Designing a nanobody against a tetratricopeptide repeat protein

The starting design is a 119-residue nanobody that sits across the helices of a tetratricopeptide repeat protein from Fischerella thermalis, possibly one domain of it. All structures and binding outcomes here come from computation, and none has been measured.

Target: MNRGIAYYRQGKYDLAIADYNQTLSINSKSVDAYINRGIAYRRQGKYKLAIADYHRAISFTNTTCHTAFYQNKSDHT

Starting design: QVKLQESGGGLVQPGESLTLSCAVSVRSSGDILIGWYRQAPGKQREMVASILNDGYTSYLDSVKGRFTVSRDNTKNTVKLQMNSLKPEDTAIYYCNALLIYLGGADSYWGQGTQVTVSS

Predicted starting complex, target first:
């Protein structure tokens, strides 16, 4: 994934996506890899693919209200 | 800190309309995706509509032409206009904010608002 980020910063979006695909082949639930691939797809103008990756990333954060909901309930643990 | 609050749910008859609002208190230098999700009892949560901060919108096929997602930049509000409502649209509707940055994202959910379309 770090090499894919370096490729992205160089504007080499196809190489970045290939590295993110490899990350996802090892960990199919990597939120960060879906997000980074979505960002690269968006830079290529592939909005449908980008949104699909963002939605997949959201699905692994579950339906619970993480930071905002937890903070509003204020429960020390 | 991100705060989300949904409003606008209620009980309506088939064919009627509702407007949901999501007040999003967020500051980010990166992209923000605001999405509406719904979950009916016994069903999996599904994406209904989403809008990127540059205005690109996406919709679930079954709501295209009936629902419209929009952003009010002056109020930090994302709205879902729901027209021609059907009993199958009955669900709790949730707003999600995805703050996108290179290397990852932060995801935040609201509490949900009930939409009931009588049969």
């Amino acid at each position: 994934m770090n090499r894919g980020i370096a490729y992205y910063r160089q504007g080499k979006y196809d190489l970045a996506i290939a590295d993110y695909n490899q990350t996802l082949s090892i960990n199919s639930k990597s939120v960060d890899a879906y997000i980074n691939r979505g960002i690269a797809y968006r830079r290529q103008g592939k909005y449908k693919l980008a949104i699909a990756d963002y939605h997949r990333a959201i699905s692994f954060t579950n339906t619970t209200c993480h930071t905002a909901f937890y903070q509003n309930k204020s429960d020390h643990t | 800190q991100v705060k989300l609050q949904e409003s606008g749910g209620g009980l309506v008859q088939p064919g009627e309309s509702l407007t949901l609002s999501c007040a999003v208190s967020v500051r980010s230098s990166g992209d923000i995706l605001i999405g509406w999700y719904r979950q009916a009892p016994g069903k999996q949560r599904e994406m209904v509509a989403s809008i990127l901060n540059d205005g690109y919108t996406s919709y679930l096929d079954s709501v295209k032409g009936r629902f419209t997602v929009s952003r009010d930049n002056t109020k930090n509000t994302v709205k879902l206009q729901m027209n021609s409502l059907k009993p199958e649209d009955t669900a709790i509707y949730y707003c999600n904010a995805l703050l996108i940055y290179l290397g990852g994202a932060d995801s935040y959910w609201g509490q949900g608002t009930q939409v009931t379309v009588s049969s």

Numbering runs sequentially along each chain, not by an antibody scheme, and all mutations are in the binder. Binder D31 in CDR1 and D54 in CDR2 form salt bridges with target R42, while binder L52 and Y56 cover target Y47 and I51. Binder L33, L98 and I100 gather around target Y54, and framework Y37 and W109 lie against target I58. The tip of CDR3 reaches target I5, Y8, R9 and N36. This is the first working design.

1. L98Y, L102M and G103N make the modelled interaction weaker. Binder Y98 trades target Y54 for A57, M102 trades target R9 for N36 and I39, and N103 adds a hydrogen bond to target N36. The pose shifts and binder N96 leaves target I58, perhaps because tyrosine fits poorly in the leucine's place. The mutant is dropped.

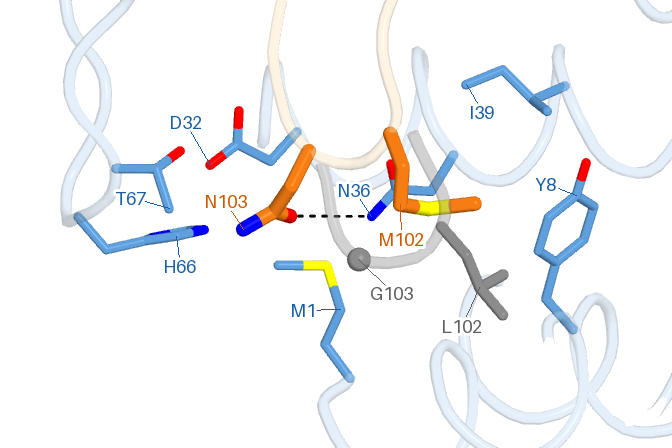
L102M and G103N near target Y8, N36 and I39, with old side chains gray, new ones orange and target residues blue. Dashes in these pictures mark polar contacts in a single prediction; the text goes by what most predictions agree on, which may be fewer bonds.

2. With L33D and Y101F, the modelled interaction weakens. In CDR1, D33 gives up leucine's contact with target Y54 and pairs with target R42, but binder D31 loses its own salt bridge there. The new charge thus seems only to replace an existing one, at the cost of nonpolar packing. Binder position 101 remains peripheral, and neither mutation is kept.

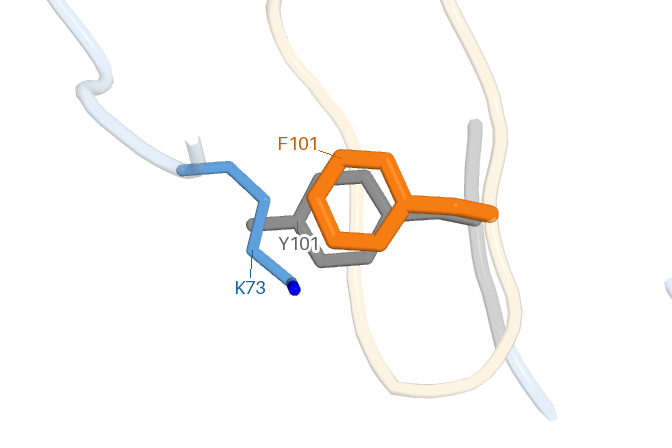
Y101F, shown with target K73.

3. D31Y, N53Y, L102S and G103E leave the modelled interaction much weaker. None of the new side chains holds a lasting contact. The binder loses the salt bridge from position 31 and the CDR3 tip's hold on target I5, Y8, R9 and N36, and its I100 comes off target I39 and Y54. Such widespread losses probably explain the drop. The working design stands.

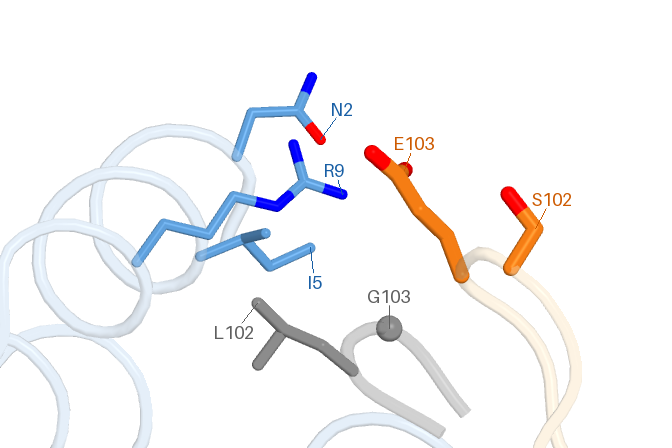
L102S and G103E near target N2, I5 and R9, with the old binder superimposed on the new pose.

4. Y56W and L102Y give a weaker modelled interaction and are set aside. Binder W56 meets the same target Y47 and I51 as before, while Y102 keeps target I5 and Y8 but loses R9. The larger rings find no new partners and may push the binder out of position, since its N96 also leaves target I58.

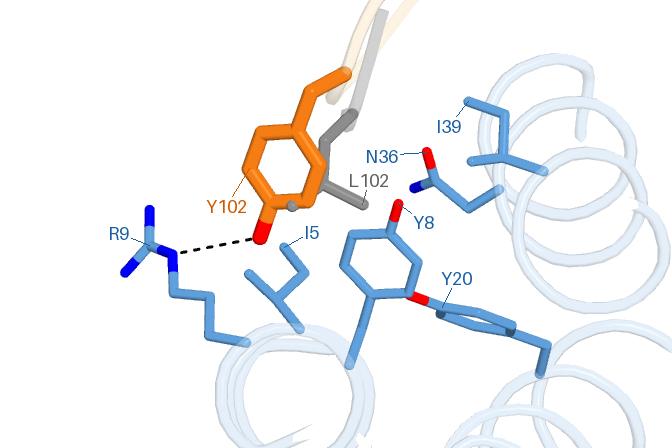
L102Y among target I5, Y8, R9 and N36.

5. The modelled interaction gets weaker with S50A, L98V, G104N and Y108F. The shorter V98 in CDR3 no longer reaches target Y54, and binder Y37 and N96 slip off target I58. Binder A50 and N104 make little or no contact. F108 picks up target H76, apparently a poor exchange for the central packing. Nothing carries forward.

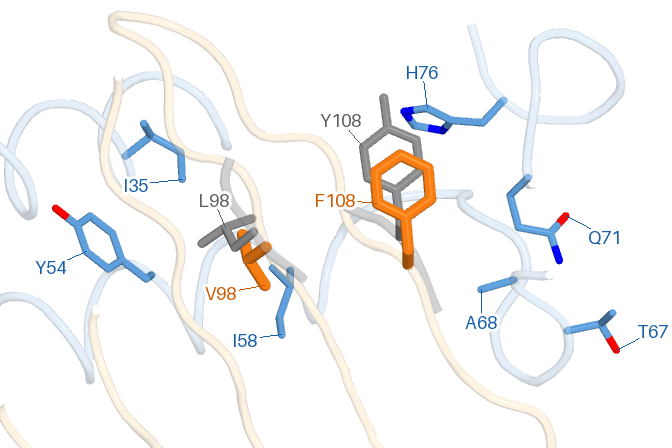
L98V and Y108F, with target Y54, I58 and H76.

6. S50A, Y56D, L102Y and A105S make the modelled interaction much weaker. Binder D56 lacks the ring that covered target I51, and its neighbours L52 and D54 lose target Y47. Binder Y102 again misses target R9, while S105 stays on target I35. Disruption of the CDR2 patch is a plausible cause, and the mutant is discarded.

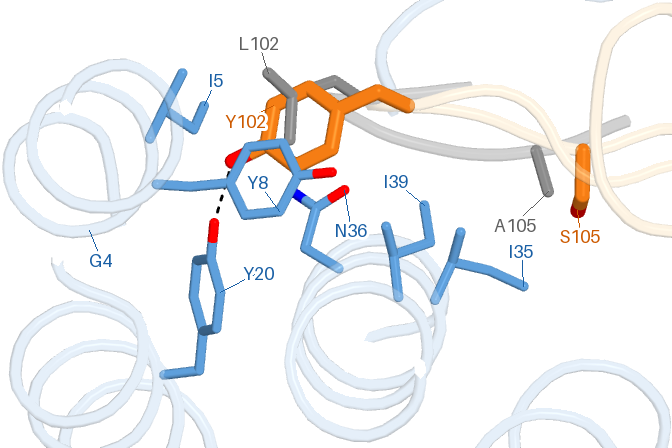
L102Y and A105S near target I5, Y8 and I35.

7. N53S and A105G make the modelled interaction stronger. Binder position 53 has no stable contact before or after, and G105 only brushes target D32 and I35, where alanine rested on I35. The contacts do not explain the gain, though glycine may let CDR3 settle more easily. This mutant becomes the working design.

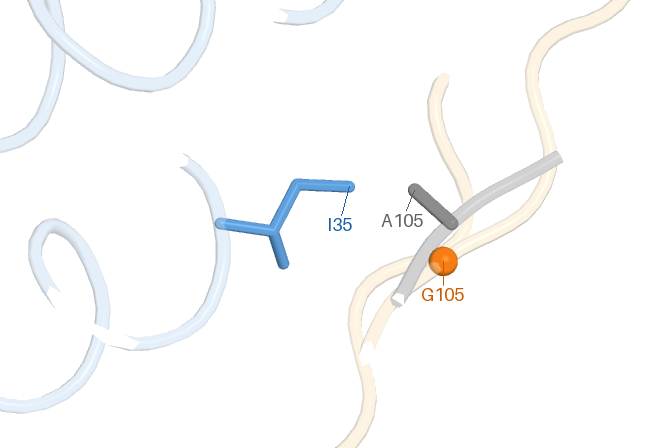
A105G beside target I35.

8. With Y101R, L102I, G103R and G104N, the modelled interaction gets stronger. Binder I102 keeps target I5 and Y8, lets go of R9, and makes a backbone hydrogen bond to target N36, replacing those from the glycines. Binder R103 hydrogen-bonds to target N2, and the backbones of N104 and G105 bond to target D32, while R101 stays peripheral. This wider polar network may anchor CDR3 better, though no single mutation can be credited. All four are kept.

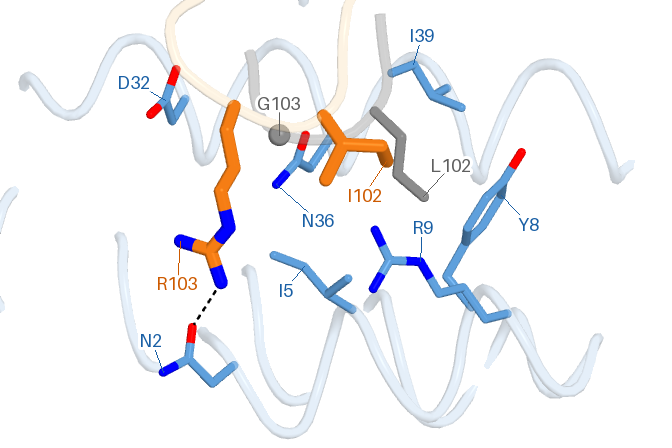
L102I and G103R among target N2, I5, Y8, D32 and N36.

9. S53K, D54I, S58A and R103I weaken the modelled interaction. Isoleucine at binder position 54 still touches target Y47 but can neither hydrogen-bond to it nor pair with target R42. Binder I103 likewise loses the bond to target N2. A new contact from binder A58 to target I51 apparently cannot compensate, so the working design is unchanged.

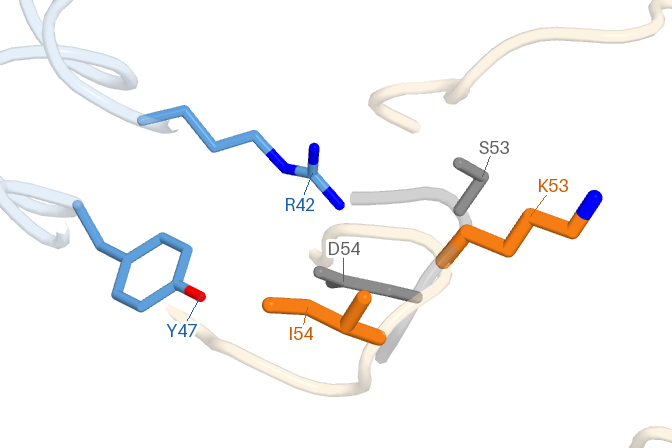
D54I and S53K near target R42 and Y47.

10. S50K, L52F and S107T produce a much weaker modelled interaction and are dropped. Binder F52 keeps all of leucine's partners, K50 only grazes the target, and T107 stays on target T61 without serine's hydrogen bond. These modest contact changes do not account for so large a fall, though crowding in CDR2 is possible.

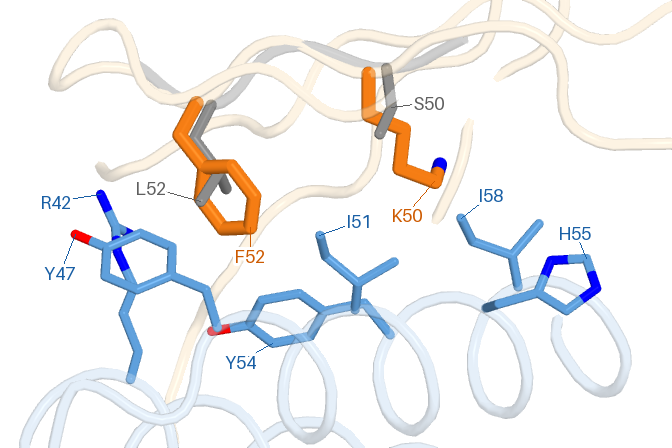
L52F and S50K facing target Y47, I51, Y54 and H55.

11. Under Y56D and S107I, the modelled interaction gets weaker. Binder D56 gains a salt bridge to target R42 but abandons target Y47 and I51, and binder L52 and D54 also lose target Y47. Binder I107 exchanges a hydrogen bond to target T61 for packing on target I58. Another acid seems a poor substitute for the ring, and neither mutation is retained.

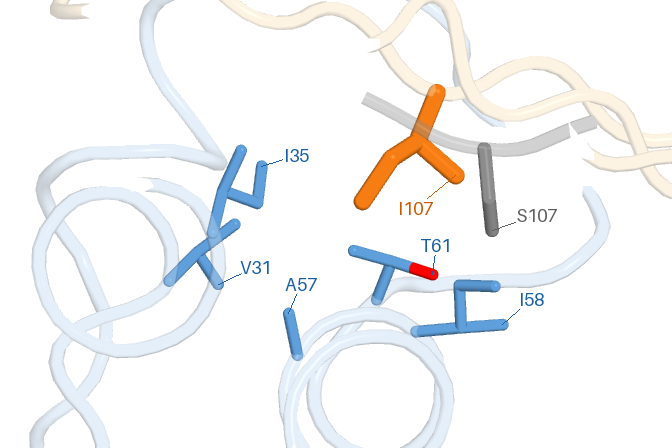
S107I near target I58 and T61.

12. S50H, Y56R and N96V also give a weaker modelled interaction. Binder H50 gains packing and a hydrogen bond at target H55, and V96 stays on target I58. However, binder R56 loses target I51, L52 loses target R42 and Y54, and D54 loses its bond to target Y47. Removing the tyrosine may again unsettle CDR2. The mutant is not kept.

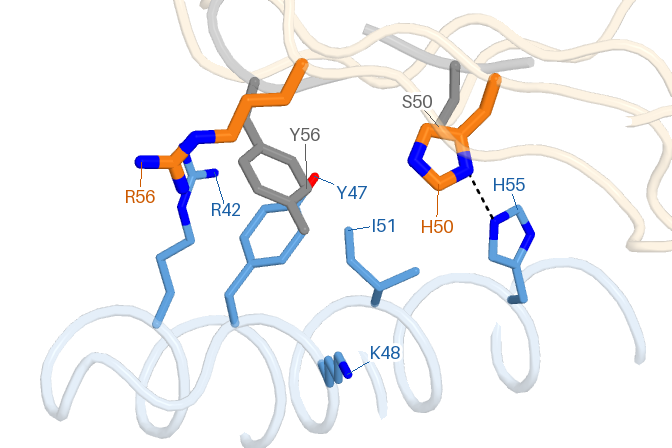
Y56R and S50H with target R42, Y47, I51 and H55.

13. The modelled interaction weakens with D31N, D54S, I102L and D106Y. Neutral residues at binder positions 31 and 54 remove the salt bridges to target R42, a likely cost. Binder L102 moves from target I5 toward I39, N104 loses its backbone bond to target D32, and Y106 finds no lasting partner. The working design stands.

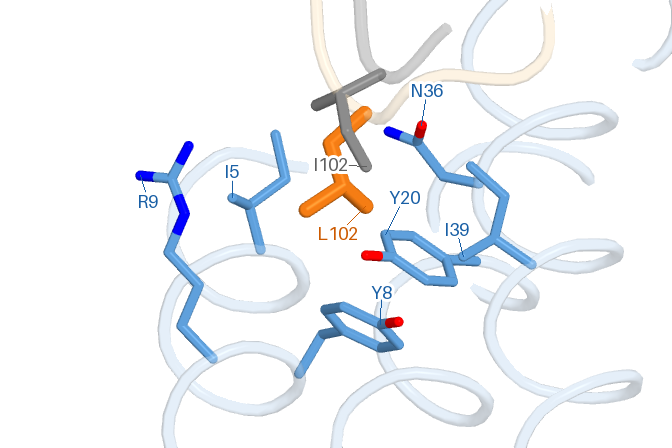
I102L among target I5, Y8, N36 and I39.

14. S29P, I32L and S107A strengthen the modelled interaction. Neither CDR1 position contacts the target steadily before or after, and binder A107 still rests on target T61 without serine's hydrogen bond. That bond is evidently dispensable here. The contacts leave the gain unexplained, although proline could stiffen CDR1. This mutant is the new working design.

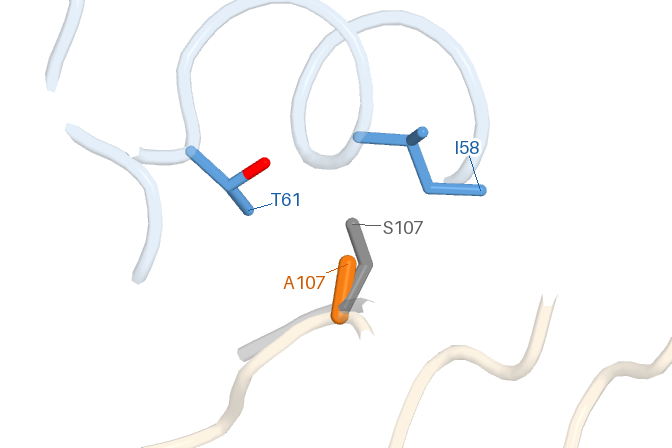
S107A beside target I58 and T61.

15. L33M, Y56H and G105L make the modelled interaction much weaker and are discarded. Binder M33 adds target I51, but H56 loses it, and L105 presses on target I35. The pose moves, pulling binder Y37 and N96 off target I58 and breaking the bond from binder D54 to target Y47. Bulk at position 105 or the smaller ring at 56 could be responsible.

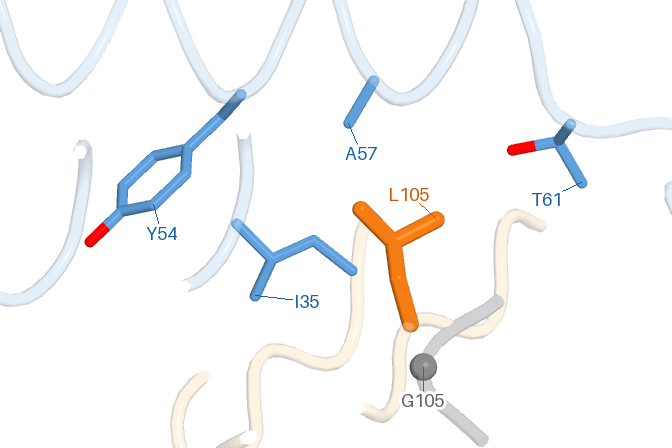
G105L near target I35 and T61, with the old binder superimposed on the new pose.

16. D31A and D106N yield a weaker modelled interaction. Binder A31 cannot form the salt bridge to target R42, and framework Y37 loses its packing on target H55. Since binder position 106 only skims the target either way, the missing charge pair is the likelier cause. The working design is retained.

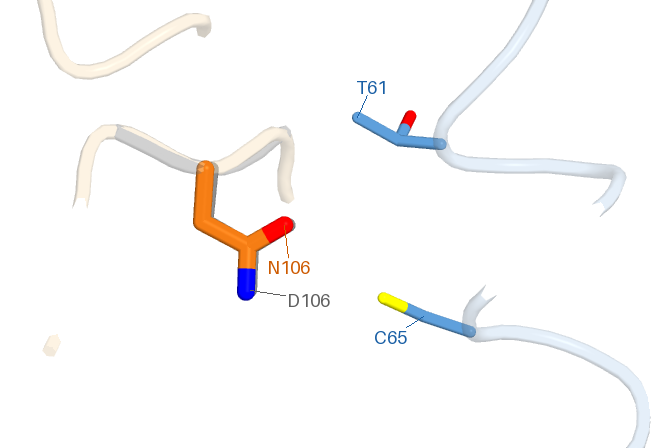
D106N near target T61 and C65.

17. With L52E, Y56F, L98I and N104S, the modelled interaction becomes much weaker. No reliable binding arrangement emerges, so new contacts cannot be read. Binder L52 had nestled among target R42, Y47, I51 and Y54, and burying a charge in that largely nonpolar site may be costly, though the other mutations could contribute. None is kept.

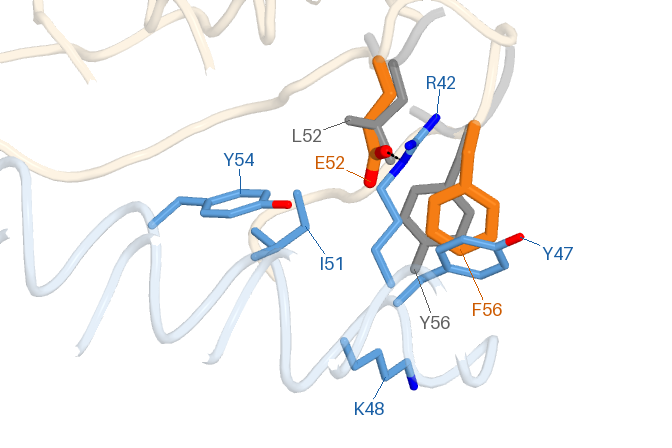
L52E and Y56F with target R42, Y47, I51 and Y54.

18. N96R, L98H and I100L leave the modelled interaction much weaker, again with no trustworthy placement of the binder. The original CDR3 residues covered target I35, I39, Y54 and I58. Arginine and histidine probably suit this hydrophobic surface poorly, and the mutant is dropped.

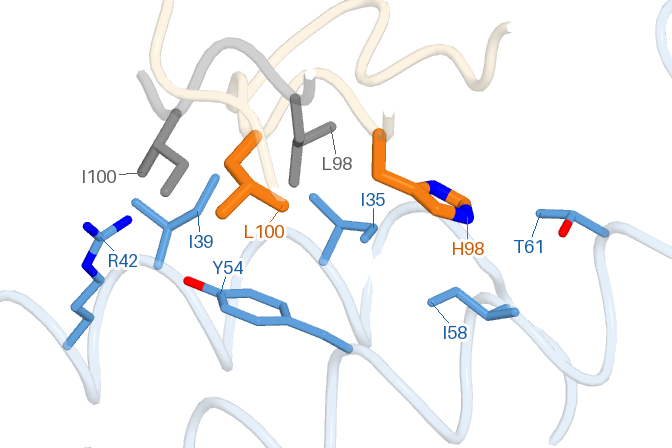
I100L and L98H with target I35, I39, Y54 and I58.

The best design overall is mutant 14, which carries S29P, I32L, N53S, Y101R, L102I, G103R, G104N, A105G and S107A. Its modelled interaction is much stronger than that of the starting design, and its interface is predicted with confidence.

Final design: QVKLQESGGGLVQPGESLTLSCAVSVRSPGDLLIGWYRQAPGKQREMVASILSDGYTSYLDSVKGRFTVSRDNTKNTVKLQMNSLKPEDTAIYYCNALLIRIRNGDAYWGQGTQVTVSS

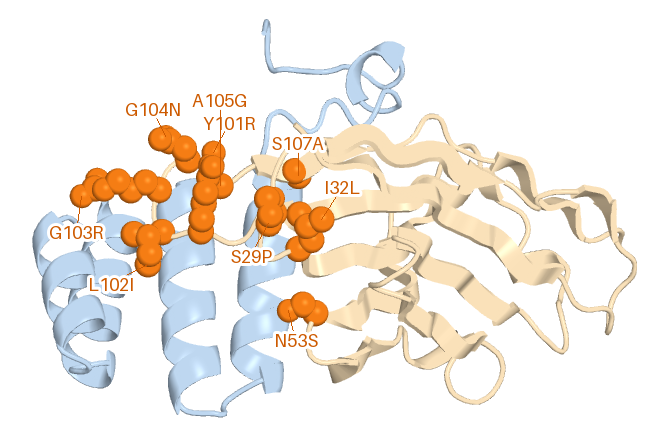
The final complex, with the target pale blue, the binder pale orange and side chains that differ from the start as orange spheres.

The predictions favor a hydrophobic centre with polar anchors around it, although every mutant combines changes, so individual preferences are inferences. Target I35, I39, Y54 and I58 suit aliphatic side chains at binder L33, L98 and I100, flanked by framework Y37 and W109. Target Y47 and I51 suit leucine at binder 52 and tyrosine at 56, and target R42 suits aspartates at binder 31 and 54. At the CDR3 tip, the favored combination is I102 against target I5 and Y8, R103 reaching target N2, and backbone hydrogen bonds to target D32 and N36, with small residues at binder 105 and 107.

The predictions disfavor removing either aspartate, replacing binder Y56, adding bulk at binder 52, 102 or 105, and putting charge into the hydrophobic centre. A new salt bridge or hydrogen bond is not expected to help when it displaces established packing.